Redesigning a minibinder against Sulfurimonas thioredoxin

Target, thioredoxin from Sulfurimonas: MKKLILFALMSTLLFGEGYKEFAKEMSYETNYETALNKAKKENKNLMVLIISNFCPWCTKFEKKTLTDKTVDGALKSKYIPLIINKEEGNFPSYLTAPVVPTVFFVKTNEEKVFHESVGFSSKAEFLNLLKQLK

Starting minibinder: DEDEKKRVIKLMSKKNKKNELPFQMSEKDIREVVRVLFRYRRGRKKDSSPEYLAEVKRYKKILRVFIKNLRELDEDEEDEEVLEIIEELVNQ

A model of the two together, with the target as the first chain:
């Protein structure tokens, strides 16, 4: 009985708060205005990852694609990364995504999406996308 | 039109629940995407704000991603009629 309770608790923690641990480990922003201000100061655009609760493909994208050192380096050379859980709110409506995971690439000064990547991307796919974008 | 809309929502919901696609959507979001695209098919274009047309274009892209991933899985023949409806929505 204790082992079953502990397992259920650990599973809840992984699904409910895992993106905040990912954001801390990878130095992703979690607040839109903070990320926007940082992007302006560093003269970079935004990369915004939209996820939801209980999203296995979101977790896979975080763990398999975004933690890769080559991907992370390429991403941060051009963008301030921001991760948003769509179920928690507190983000502008233009970043509403019906599909998770979704990545928006945003022109910081215009607050305008210039590219939207829908669904999971592998390391190779995402790295190629980063090379094609400004 | 209502019967076609219900069939599309049912197929998308069924495939989404199987978790075989490299993404997910809520039931609410499935219904909203489908509703907007059926409304666009039926309507006169008297409300042609750039924001509305951008929303339609974006939702077409979502259905395109859906179809592409479905056709890469094992397809049931009974689903083909509904996939043709979705292709019509995408190409409108």

Every structure and outcome here comes from computational prediction, and none from a binding measurement.

Problem: What does p.Gln24Glu do in the binder's loop?

Solution: The substitution is expected to hurt. Gln24 hydrogen bonds to target Ser52 and the backbone of target Phe54. Glutamate loses these bonds, though it keeps the backbone pairing with target Val100 and the packing on Cys55 and Val100. A negative charge may be costly in this uncharged patch. The starting design remains the parent sequence, the best so far, on which each mutant is built.

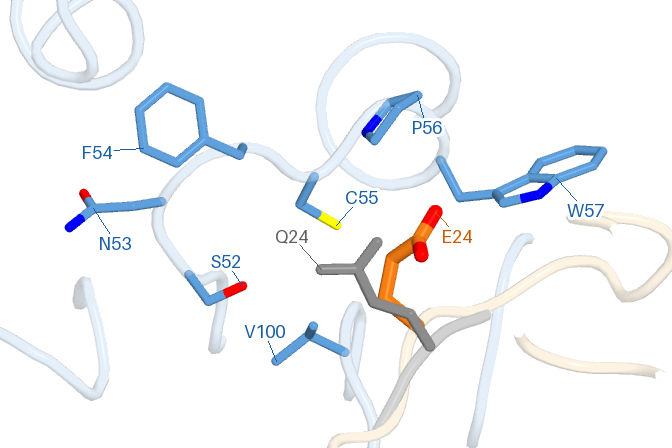
Binder p.Gln24Glu near target Ser52, Phe54, Cys55 and Val100, with the old side chain gray, the new one orange and target residues blue. Dashes in these pictures mark polar contacts in a single prediction; only those that persist from model to model count as bonds in the text.

Problem: How does p.Phe23Lys fare, one position earlier in the loop?

Solution: It is expected to hurt badly. Phe23 rests against target Val99, and with lysine the binder has no reliable predicted placement. A charged, flexible side chain is probably a poor replacement for a ring covering a hydrophobic surface.

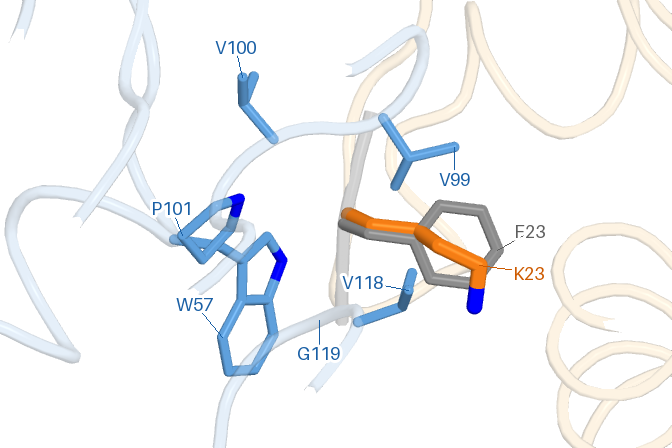
Binder p.Phe23Lys near target Val99, Val100 and Gly119.

Problem: What happens with p.Gln24Leu?

Solution: Little change is expected, and the parent sequence stays. Leucine gives up the same hydrogen bonds as glutamate while holding on to target Cys55 and Val100. Those bonds therefore look dispensable, which points to charge as glutamate's difficulty.

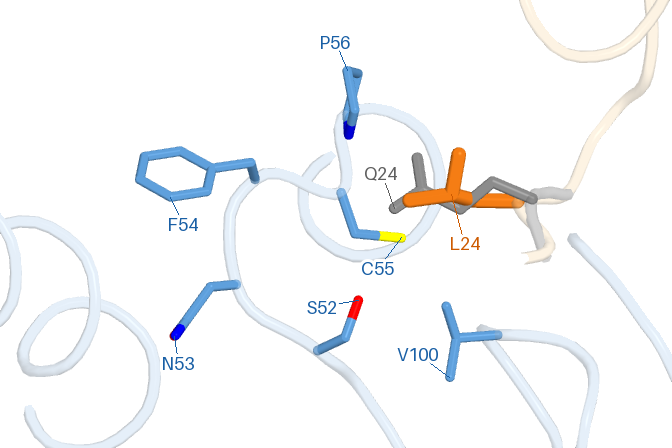
Binder p.Gln24Leu near target Ser52, Phe54, Cys55 and Val100.

Problem: What is the effect of p.Ile62Met, in the binder's third helix?

Solution: This mutant is expected to hurt a great deal. Methionine lies against target Pro98 and Val99, as isoleucine does, but binder Arg58 loses its hydrogen bond to the target Thr96 backbone and its packing on target Glu116. The site may need isoleucine's compact, branched shape.

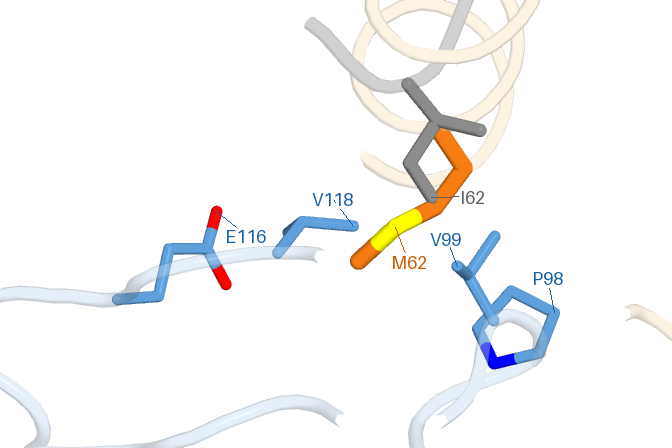
Binder p.Ile62Met near target Pro98 and Val99.

Problem: Does p.Asp79Glu, in the fourth helix, make a difference?

Solution: The expected effect is neutral, so it is not kept. Neither side chain makes lasting contact with the target, and the charge is unchanged.

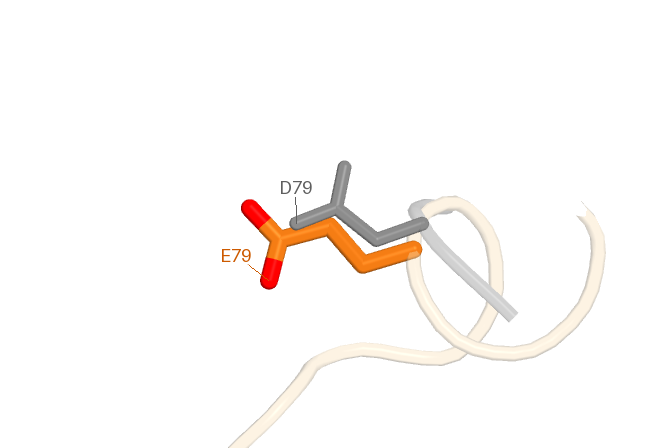
Binder p.Asp79Glu, with no target residue close enough to draw.

Problem: How does the design respond to p.Ile62Trp?

Solution: Tryptophan is expected to hurt severely. It extends beyond target Pro98 and Val99 to Ala97, Val118 and Glu116, hydrogen bonding to the last. Binder Lys61 gains a salt bridge to target Glu116, while binder Arg58 loses its own. As with methionine, a change in shape seems to disturb the neighbors, and wider contact does not compensate.

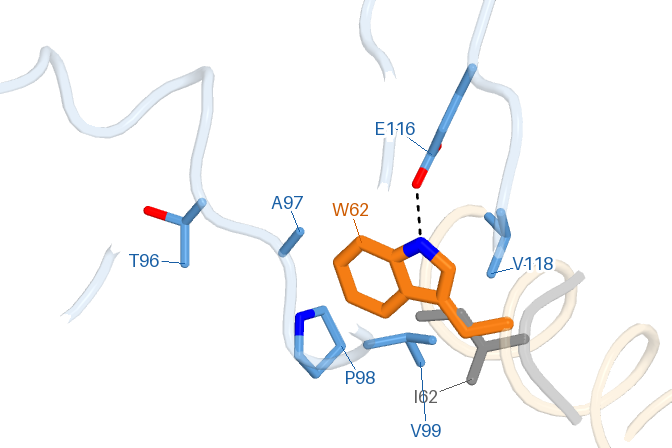
Binder p.Ile62Trp near target Ala97, Pro98, Val99, Glu116 and Val118.

Problem: What comes of p.Lys61Arg, also in the third helix?

Solution: It is expected to help, and the mutant becomes the parent sequence. Lys61 hydrogen bonds to the backbone of target Glu116, whereas arginine forms a salt bridge with that residue's side chain. Its long reach and broad guanidinium group probably suit the carboxylate on this strand.

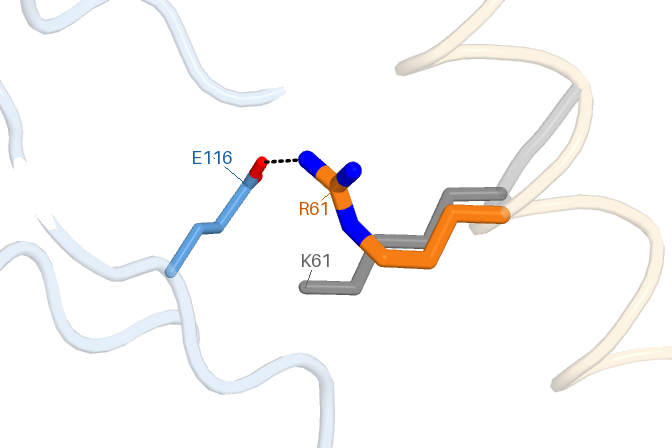
Binder p.Lys61Arg near target Glu116.

Problem: What does p.Pro22Lys do in the loop?

Solution: Lysine is expected to help, and joins Arg61 in the parent sequence. Like proline, it lies against target Trp57 and pairs backbone to backbone with target Phe120. Nearby, binder Asn19 gains a hydrogen bond to target Trp57, binder Leu21 loses its backbone bond to that residue, and binder Gln24 lets go of target Ser52. Removing proline's rigid ring may allow the loop to settle differently.

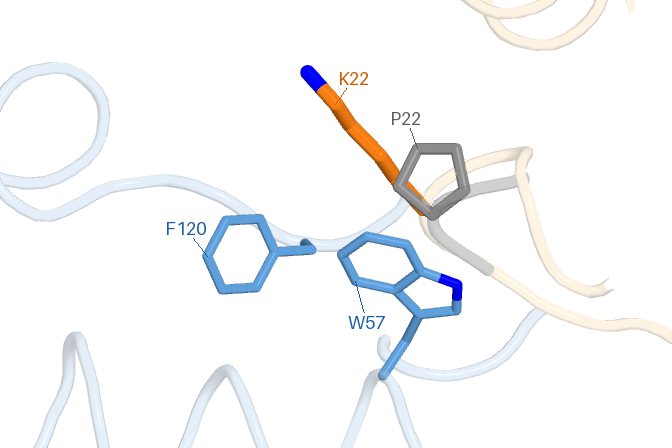
Binder p.Pro22Lys near target Trp57 and Phe120.

Problem: And p.Lys22Trp, at the same position?

Solution: This one is expected to hurt greatly. The contacts with target Trp57 and Phe120 survive, but farther away binder Val33 comes off target Pro98 and binder Arg58 off target Phe104. The bulky ring may shift how the whole binder sits.

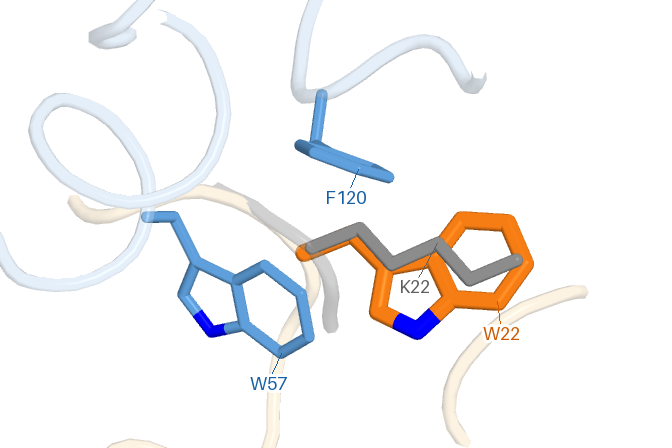
Binder p.Lys22Trp near target Trp57 and Phe120.

Problem: How does p.Asp29Glu fare in the second helix?

Solution: The longer acid is expected to hurt. It retains aspartate's salt bridge to target Lys86 and its packing on target Pro98. However, binder Met25 and Val33 both leave that proline, and binder Arg58 leaves target Phe104. Maintaining the bridge with an extra methylene may push the helix out of position.

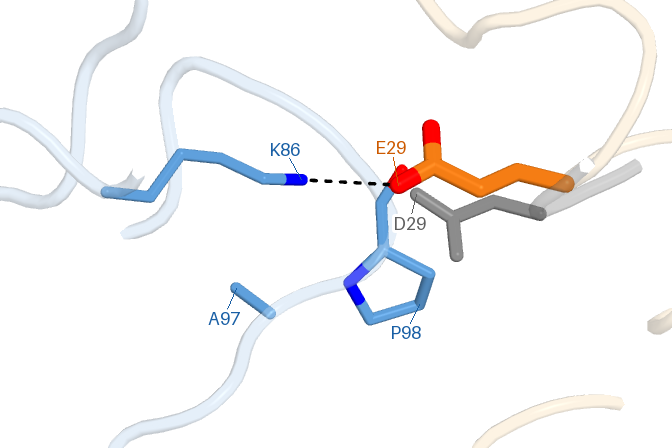
Binder p.Asp29Glu near target Lys86 and Pro98.

Problem: What follows from p.Asn19Asp, in the loop?

Solution: It is expected to hurt. Aspartate preserves asparagine's hydrogen bonds to target Trp57 and adds contact with target Pro56, while binder Gln24 stops packing on target Val100. The contacts do not clearly explain the result, though an acid may again be unwelcome beside this uncharged patch.

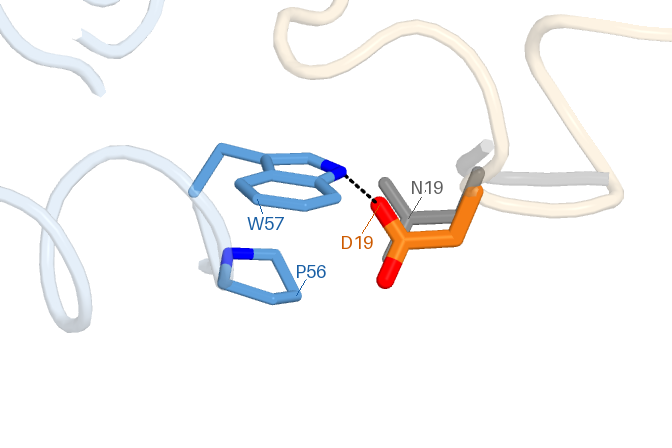
Binder p.Asn19Asp near target Pro56 and Trp57.

Problem: What is the result of p.Arg61Tyr?

Solution: No real change is expected, so Arg61 stays. Tyrosine gives up the salt bridge to target Glu116, and instead leans on target Val118 and hydrogen bonds to its backbone. This seems a fair trade, even though binder Gln24 loses its packing on target Val100.

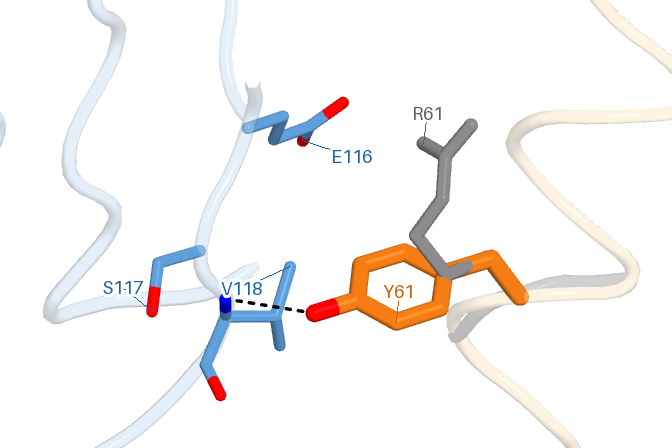
Binder p.Arg61Tyr near target Glu116 and Val118.

Problem: What does p.Asp29Phe do?

Solution: It is expected neither to help nor to hurt, and is not adopted. The salt bridge to target Lys86 disappears, and the ring covers target Pro98 and Val99, which binder Met25 vacates. Binder Lys22, Phe23 and Arg58 gain packing on the target, while binder Asn19 loses a hydrogen bond. The new packing plausibly offsets the losses.

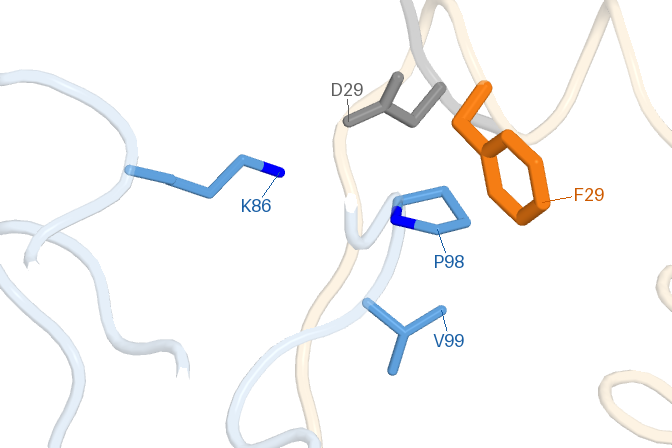
Binder p.Asp29Phe near target Lys86, Pro98 and Val99.

Problem: Does p.Tyr59Phe, in the third helix, matter?

Solution: The expected outcome is much the same, leaving the parent sequence unchanged. Either ring only grazes target Pro98, so the hydroxyl apparently contributes little.

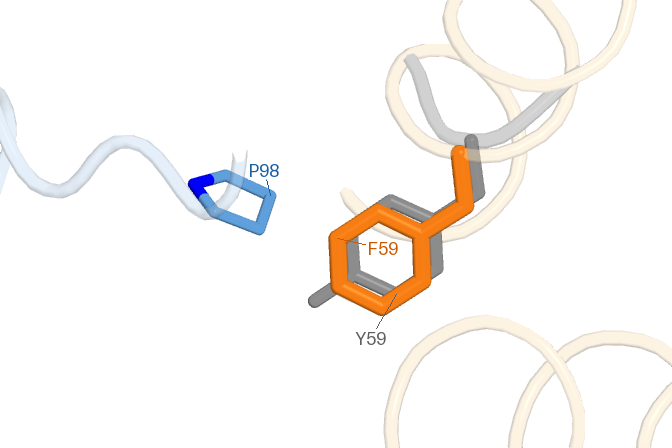
Binder p.Tyr59Phe near target Pro98.

Problem: How does p.Arg58Tyr fare next door?

Solution: It is expected to make little difference, and Arg58 remains. Tyrosine forfeits the salt bridge to target Glu116 and the bond to the target Thr96 backbone. It still packs on target Phe104 and Glu116, reaches Pro98, and hydrogen bonds to Thr102. Binder Tyr59 and Arg61 also gain packing, so the exchange appears even.

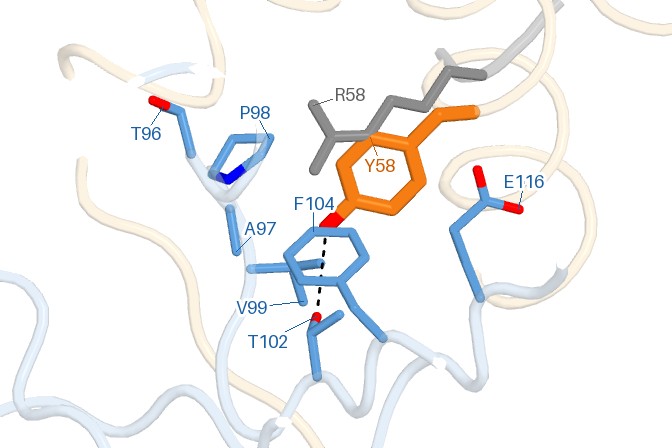
Binder p.Arg58Tyr near target Thr96, Pro98, Thr102, Phe104 and Glu116.

Problem: What happens with p.Lys22His?

Solution: Histidine is expected to hurt. It makes the same contacts with target Trp57 and Phe120 as lysine, so these offer no explanation. Since proline and tryptophan also trail lysine, the position may prefer flexibility or a dependable positive charge.

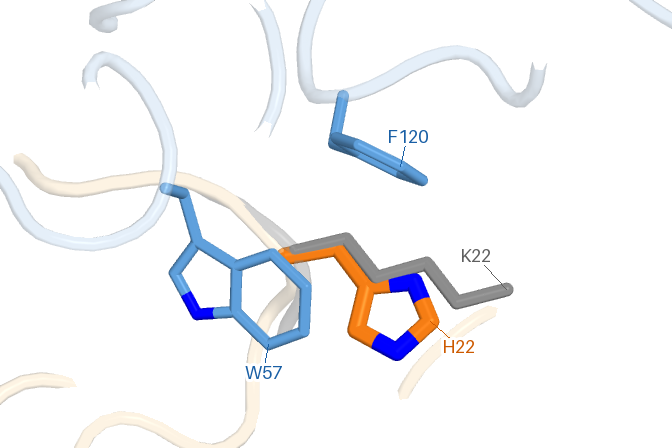
Binder p.Lys22His near target Trp57 and Phe120.

The best design carries p.Pro22Lys and p.Lys61Arg. It is predicted to be far better than the start, with a confidently modelled interface.

Final minibinder: DEDEKKRVIKLMSKKNKKNELKFQMSEKDIREVVRVLFRYRRGRKKDSSPEYLAEVKRYKRILRVFIKNLRELDEDEEDEEVLEIIEELVNQ

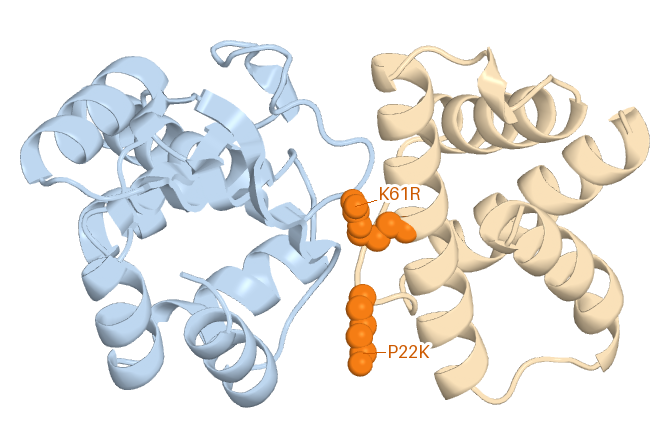
The final complex, with the target pale blue, the binder pale orange and the side chains that differ from the start as orange spheres.

The predictions favor a binder that covers target Pro98 and Val99 with well-fitted hydrophobic side chains. Binder Phe23 and Ile62 look especially sensitive, so avoid lysine at 23 and methionine or tryptophan at 62. Binder Met25 and Val33 share this surface and Val65 rests on target Val118, though none of these was varied.

In the binder's loop, the predictions favor backbone pairing from positions 22 and 24 to target Phe120 and Val100. Lysine is preferred to a ring at 22. Asparagine at 19 and glutamine or leucine at 24 are preferred to acids near target Cys55 and Trp57.

Around this core there is more freedom. Arginines at binder positions 58 and 61 pair with target Glu116, and tyrosine can stand in for either, tested one at a time. Binder position 29 takes aspartate, bridging to target Lys86, or phenylalanine, covering target Pro98 and Val99, but glutamate is best avoided.